User: The target is an MRH domain of the human cation-independent mannose-6-phosphate receptor.

Target sequence: VDCQVTDLAGNEYDLTGLSTVRKPWTAVDTSVDGRKRTFYLSVCNPLPYIPGCQGSAVGSCLVSEGNSWNLGVVQMSPQAAANGSLSIMYVNGDKCGNQRFSTRITFECAQISGSPAFQLQDGCEYVFIWRTVEACPV

Starting nanobody, numbered sequentially: ELQLVESGGGLVQAGGSLTVSCAASGFDFVNYNVHWSRQAPGKERELVATIEVIGLIYYADTVKGRFTISRDNAKNTLYLQMNSLKPEDTAMYYCAREGRISTGELYWGQGTQVTVSG

The predicted pose of the binder on its target:
């Protein structure tokens, strides 16, 4: 999908630098019970092949305890809020209760070469914060 | 309005069994990770068991093999079956829901007291 976005104030953003990497971005978290969770995340383009992360256009995948789940597909371009923050939504993941898994990545402009960090799981939605220079206006 | 109401606590002899329940309302119970924690007097609250929407179940080492967590999504109820109870299991038992809520990050019930004598 398109990796450029303009906010309502006219600021331009381009996340292409995060989408052209050869390896998937990863985030690691320890659940409340101490189990390790590994998340594979893409930006604008689908993830490369990861065992168990099957499906068309997968943008977010969870690996834990020898299992894998599709947490949403690449279908929407990045969005900019009025305050200039950027987000990506991946939706239509694997079945989760009476919904499907989804992923939200919130980007913050920062003068660092950052990576995604797991923030929380809110029901069927997995939420990440990503502080990176790539999220600064161009 | 989000509510979690624990029940089923009581006094039981060491080696006995007890089931505590948590009735959930005000949210789509089937979509959330839920867990049991406990707090003994003078101690910090500790996680006892978790049941996740992805199907994974966790038990603390101190209860593994003796306790069983389960959920009935049709009744919006979380259960904890406690077998081979020990005096060290004496605590206030709380259910909780993980995830964002309008008034805070975590929501806990009021708890149900389990007392193991002997």

All structures and effects on binding here are computed by a model rather than measured.

The first step is T50N in the binder's CDR2, where T50 only grazes target V32 and D33. Is it a better binder, a worse one, or equivalent?

Expert: A better binder, by prediction, so it becomes the reference. N50 rests against target D33 and hydrogen-bonds to it. The amide probably reaches this acidic loop residue more easily than threonine's hydroxyl does.

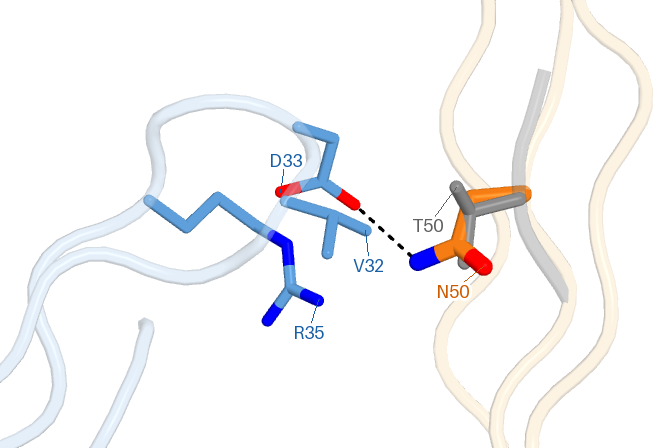
T50N, with the old side chain gray, the new one orange, and target V32, D33 and R35 blue. Only one of the repeated predictions is pictured each time, with dashes for its possible hydrogen bonds; only those that persist from model to model count as bonds in the text.

User: Next come N50H, V53W and Y58R. Binder N50 and Y58 contact target D33, while V53 lies against target C96 and F101. Is this variant going to bind worse?

Expert: Yes, it is predicted to be far worse. No reliable pose emerges, so contacts cannot explain it. Losing the amide or crowding position 53 could each matter.

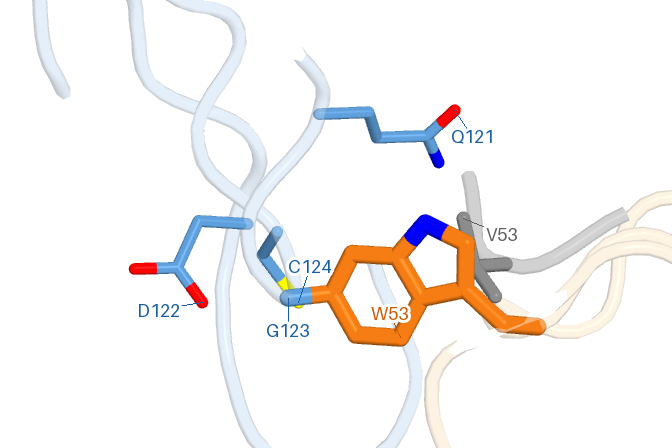
V53W, with the old binder laid onto the new pose, near target Q121, D122, G123 and C124.

User: S102 in CDR3 has no lasting contact with the target. Were the binder to carry S102R, how would it fare?

Expert: Likely on par with the reference, which stays unchanged. Arginine finds no steady partner either, which may be why its charge makes little difference.

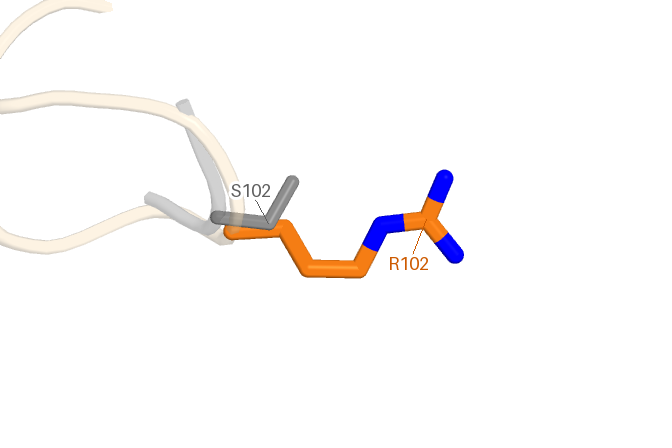
S102R, with no target residue close enough to draw.

User: Evaluate V30I, N50T and E52L together. V30 touches target G97 and N98, N50 bonds to target D33, and E52 forms a salt bridge with target R35 while sitting near that same negative D33.

Expert: A far worse binder in the prediction, with no dependable pose. Leucine cannot keep the salt bridge and N50T undoes the earlier gain, but their effects cannot be separated from that of V30I.

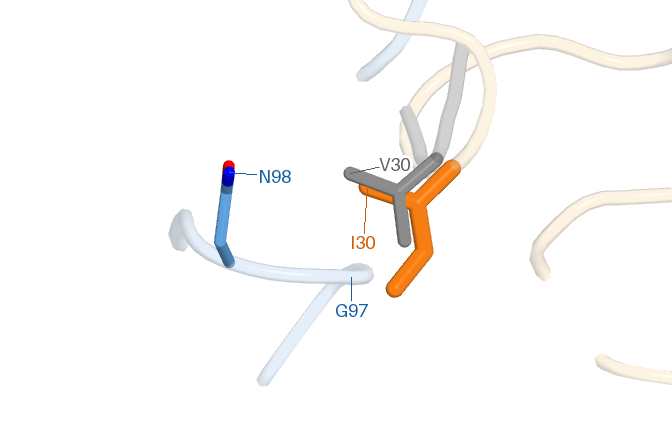
V30I beside target G97 and N98.

User: Is the variant with only V30I and N50T going to bind worse? It alters the same contacts with target G97, N98 and D33, but keeps binder E52.

Expert: Yes, it is expected to be far worse. I30 only skims target G97 and N98, and T50 loses target D33. Binder Y58 gains a hydrogen bond to target R35, but E98 approaches the like-charged target D122. Binder R100 trades its backbone bond to that aspartate for a salt bridge with target D29. The pair is therefore damaging even without E52L, perhaps by loosening the hold on two target loops.

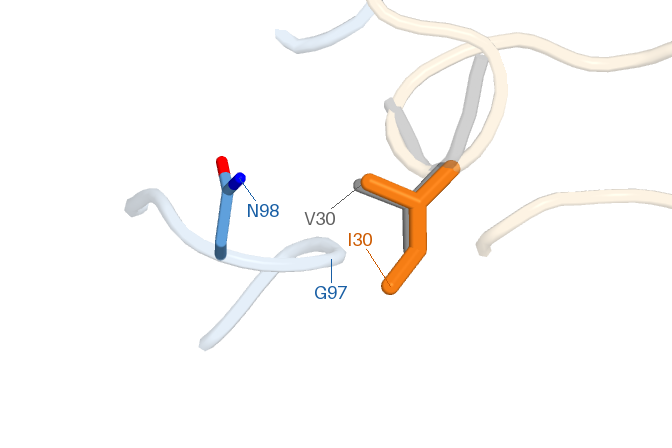
V30I in the double mutant, with target G97 and N98.

User: I54 in CDR2 nestles against target L62, W69 and F101. How would a binder carrying I54F fare?

Expert: Likely far worse than the reference. Its placement is uncertain, but a rigid ring may fit this hydrophobic patch poorly.

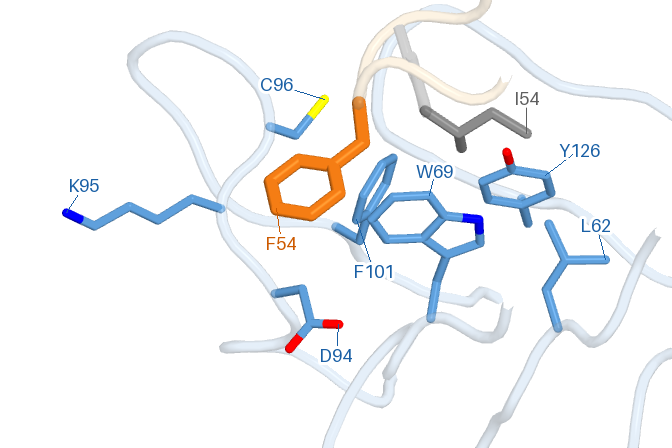
I54F among target residues including L62, W69, F101 and Y126.

User: Binder E98 only brushes target V32, Q121 and G123. Is E98Y better, worse or equivalent?

Expert: Far worse, as modelled. Y98 leans on target V32, binder E52 gains a salt bridge to target R37, and binder I101 meets target F118. However, target D122 loses its contact with binder Y32 and its bond to the binder's R100 backbone. The bulky ring seems to shift the interface, and the added contacts apparently do not compensate.

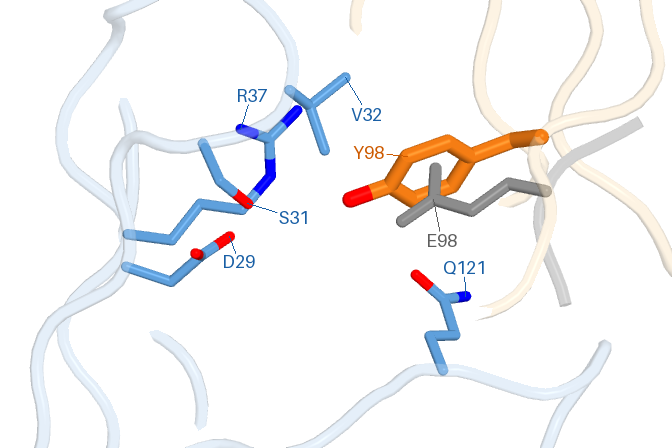
E98Y with target D29, S31, V32, R37 and Q121.

User: I54L changes the isoleucine lying against target L62, W69 and F101 to its isomer. Will that bind worse?

Expert: Yes, far worse by prediction, and without a trustworthy pose. Leucine matches isoleucine in size and greasiness, so the position of the branch probably matters.

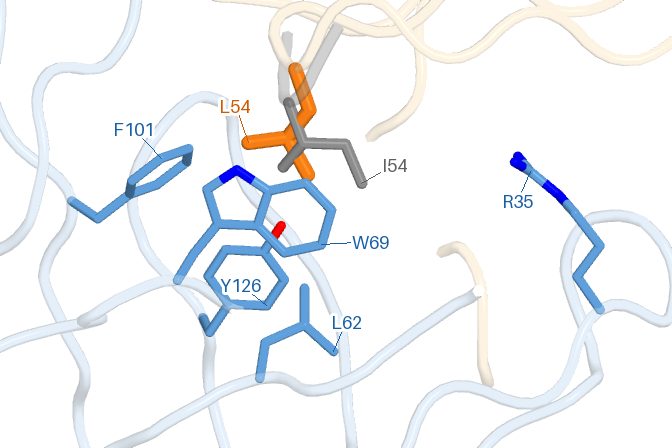
I54L with target R35, L62, W69, F101 and Y126.

User: V53 touches target C96 and F101, and E105 in CDR3 touches target L120. Were the binder to carry V53T and E105Y, how would it fare?

Expert: Likely better than the reference, and both mutations carry forward. T53 keeps valine's contacts and adds a hydrogen bond to target Q121, while Y105 still meets target L120. Threonine offers a hydroxyl on a valine-like shape, and an aromatic ring may suit leucine better than a carboxylate does. Either or both could explain the gain.

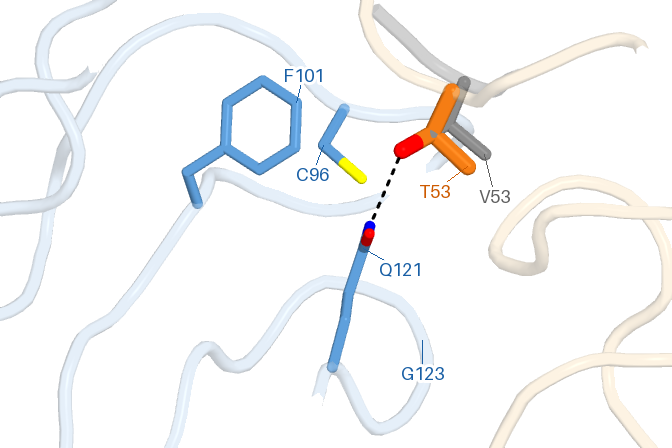
V53T with target C96, F101, Q121 and G123.

User: Evaluate S102R, T103G and L106F, at three CDR3 positions that make no consistent contact with the target.

Expert: A better binder in the model, and the new reference. F106 reaches target V32, as does framework L47, while R102 and G103 remain unengaged. Binder L56 leaves target E65 and W69, and binder R100 stops packing against target D122. Covering the nonpolar valine is a plausible benefit, though this step does not isolate L106F.

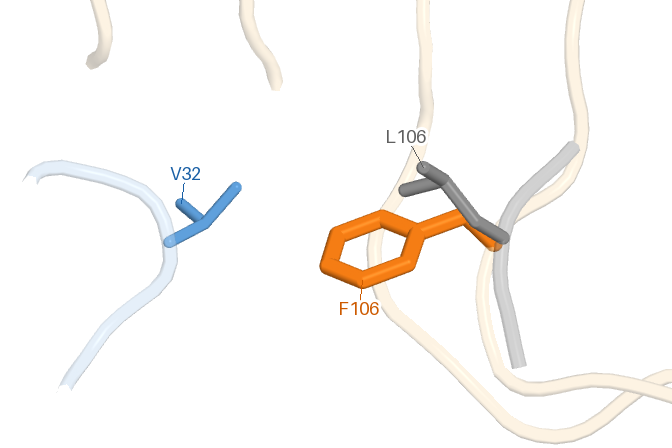
L106F beside target V32.

User: Now take D28T, G103T and Y105E. In the binder, D28 hydrogen-bonds to target N98, G103 has no steady partner, and Y105 rests on target L120. Is this going to bind worse?

Expert: Yes, the prediction is far worse. T28 hardly reaches target N98, and E105 disengages. Binder N31 and Y32 gain hydrogen bonds, but T53 loses target F101 and Q121, and R100 loses its backbone bond to target D122. Weakened contacts in both CDR1 and CDR3 may unsettle the rest.

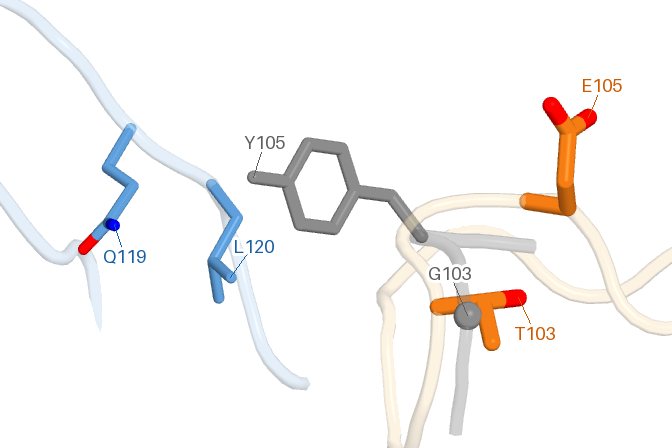
Y105E and G103T with target Q119 and L120.

User: How would the binder fare with T53A, Y105E and F106L? T53 contacts target C96, F101 and Q121, Y105 meets target L120, and F106 meets target V32.

Expert: Likely far worse than the reference. None of the replacements holds a contact. Despite some gains elsewhere, binder D28 and V30 also let go of target N98, and L47 of target V32. The smaller side chains probably fall short of their partners, though no single mutation can be blamed.

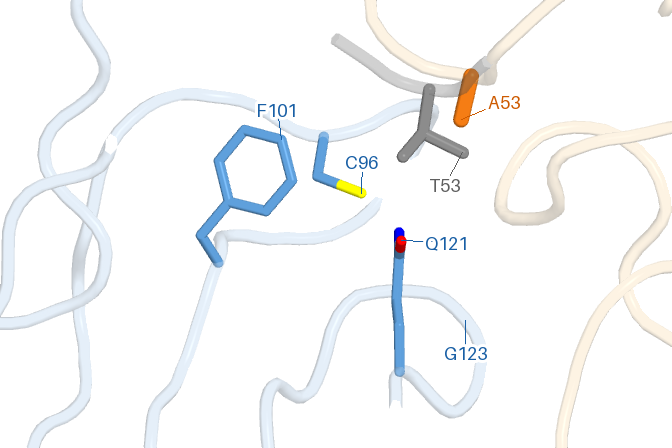
T53A with target C96, F101, Q121 and G123.

User: Is I54W with E98N better, worse or equivalent? Binder I54 sits against target L62, W69 and F101, with a backbone bond to that tryptophan. Binder E98 lightly touches target V32, Q121 and G123.

Expert: Far worse, as computed. W54 keeps target W69 but exchanges the other hydrophobic partners for target D94 and K95, bonding to the lysine's backbone. Binder N98 makes only glancing contact, and binder N33 and T53 both lose their bonds to target Q121. Tryptophan may be too large for the patch, although E98N could contribute.

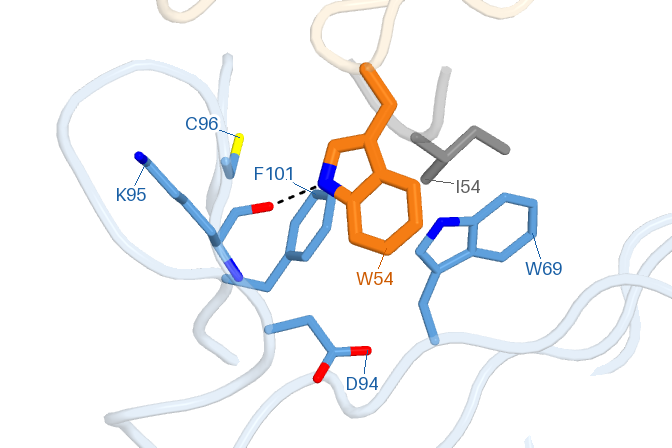
I54W, with the old binder laid onto the new pose, near target W69, D94, K95, C96 and F101.

User: In CDR1, V30 touches target G97 and N98, N31 bonds to target N98 and touches target Q99 and C124, and Y32 meets target G123. Will V30Q, N31Q and Y32H together bind worse?

Expert: Yes, they are predicted to do far worse. The new residues keep the same partners. Q30 takes over the bond to the backbone of target N98, and Q31 adds a backbone bond with target C124. These local contacts do not explain the drop. It may reflect binder L47 leaving target V32 and binder R100 losing its backbone bond to target D122.

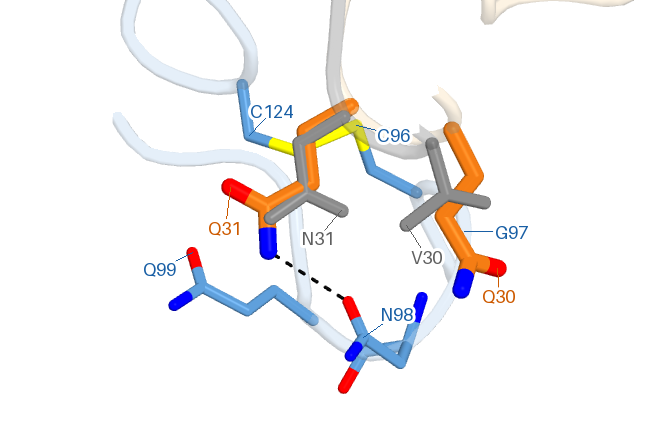
N31Q and V30Q with target C96, G97, N98, Q99 and C124.

User: Which design is best overall?

Expert: The one from step 10, carrying T50N, V53T, S102R, T103G, E105Y and L106F. It is predicted to bind far better than the starting nanobody, with a confidently modelled interface.

Its sequence: ELQLVESGGGLVQAGGSLTVSCAASGFDFVNYNVHWSRQAPGKERELVANIETIGLIYYADTVKGRFTISRDNAKNTLYLQMNSLKPEDTAMYYCAREGRIRGGYFYWGQGTQVTVSG

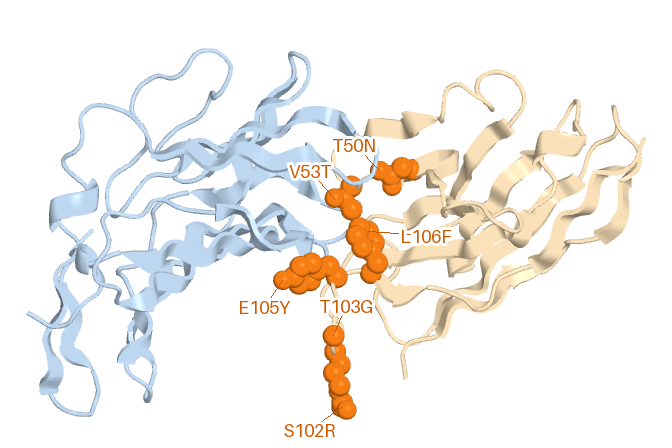
The whole final complex, with the target pale blue, the binder pale orange, and side chains that differ from the start as orange spheres.

User: What does this target want from a binder?

Expert: The predictions most clearly favor two CDR2 residues: asparagine at 50 to hydrogen-bond with target D33, and isoleucine at 54 to fit target L62, W69 and F101. On the evidence of combined mutations, they also favor threonine at 53 for target F101 and Q121, and aromatic rings at 105 and 106 for target L120 and V32.

They support keeping binder D28, V30 and N31 around target N98. The best design also retains the E52 salt bridge to target R35 and the R100 backbone bond to target D122, a bond that several poorer variants lose.

They disfavor phenylalanine or even leucine at binder position 54, tyrosine at 98, and the tested combinations that put tryptophan at 53 or 54, shrink 53, 105 and 106, or rewrite CDR1. New contacts tend not to help when established hydrogen bonds are lost in exchange.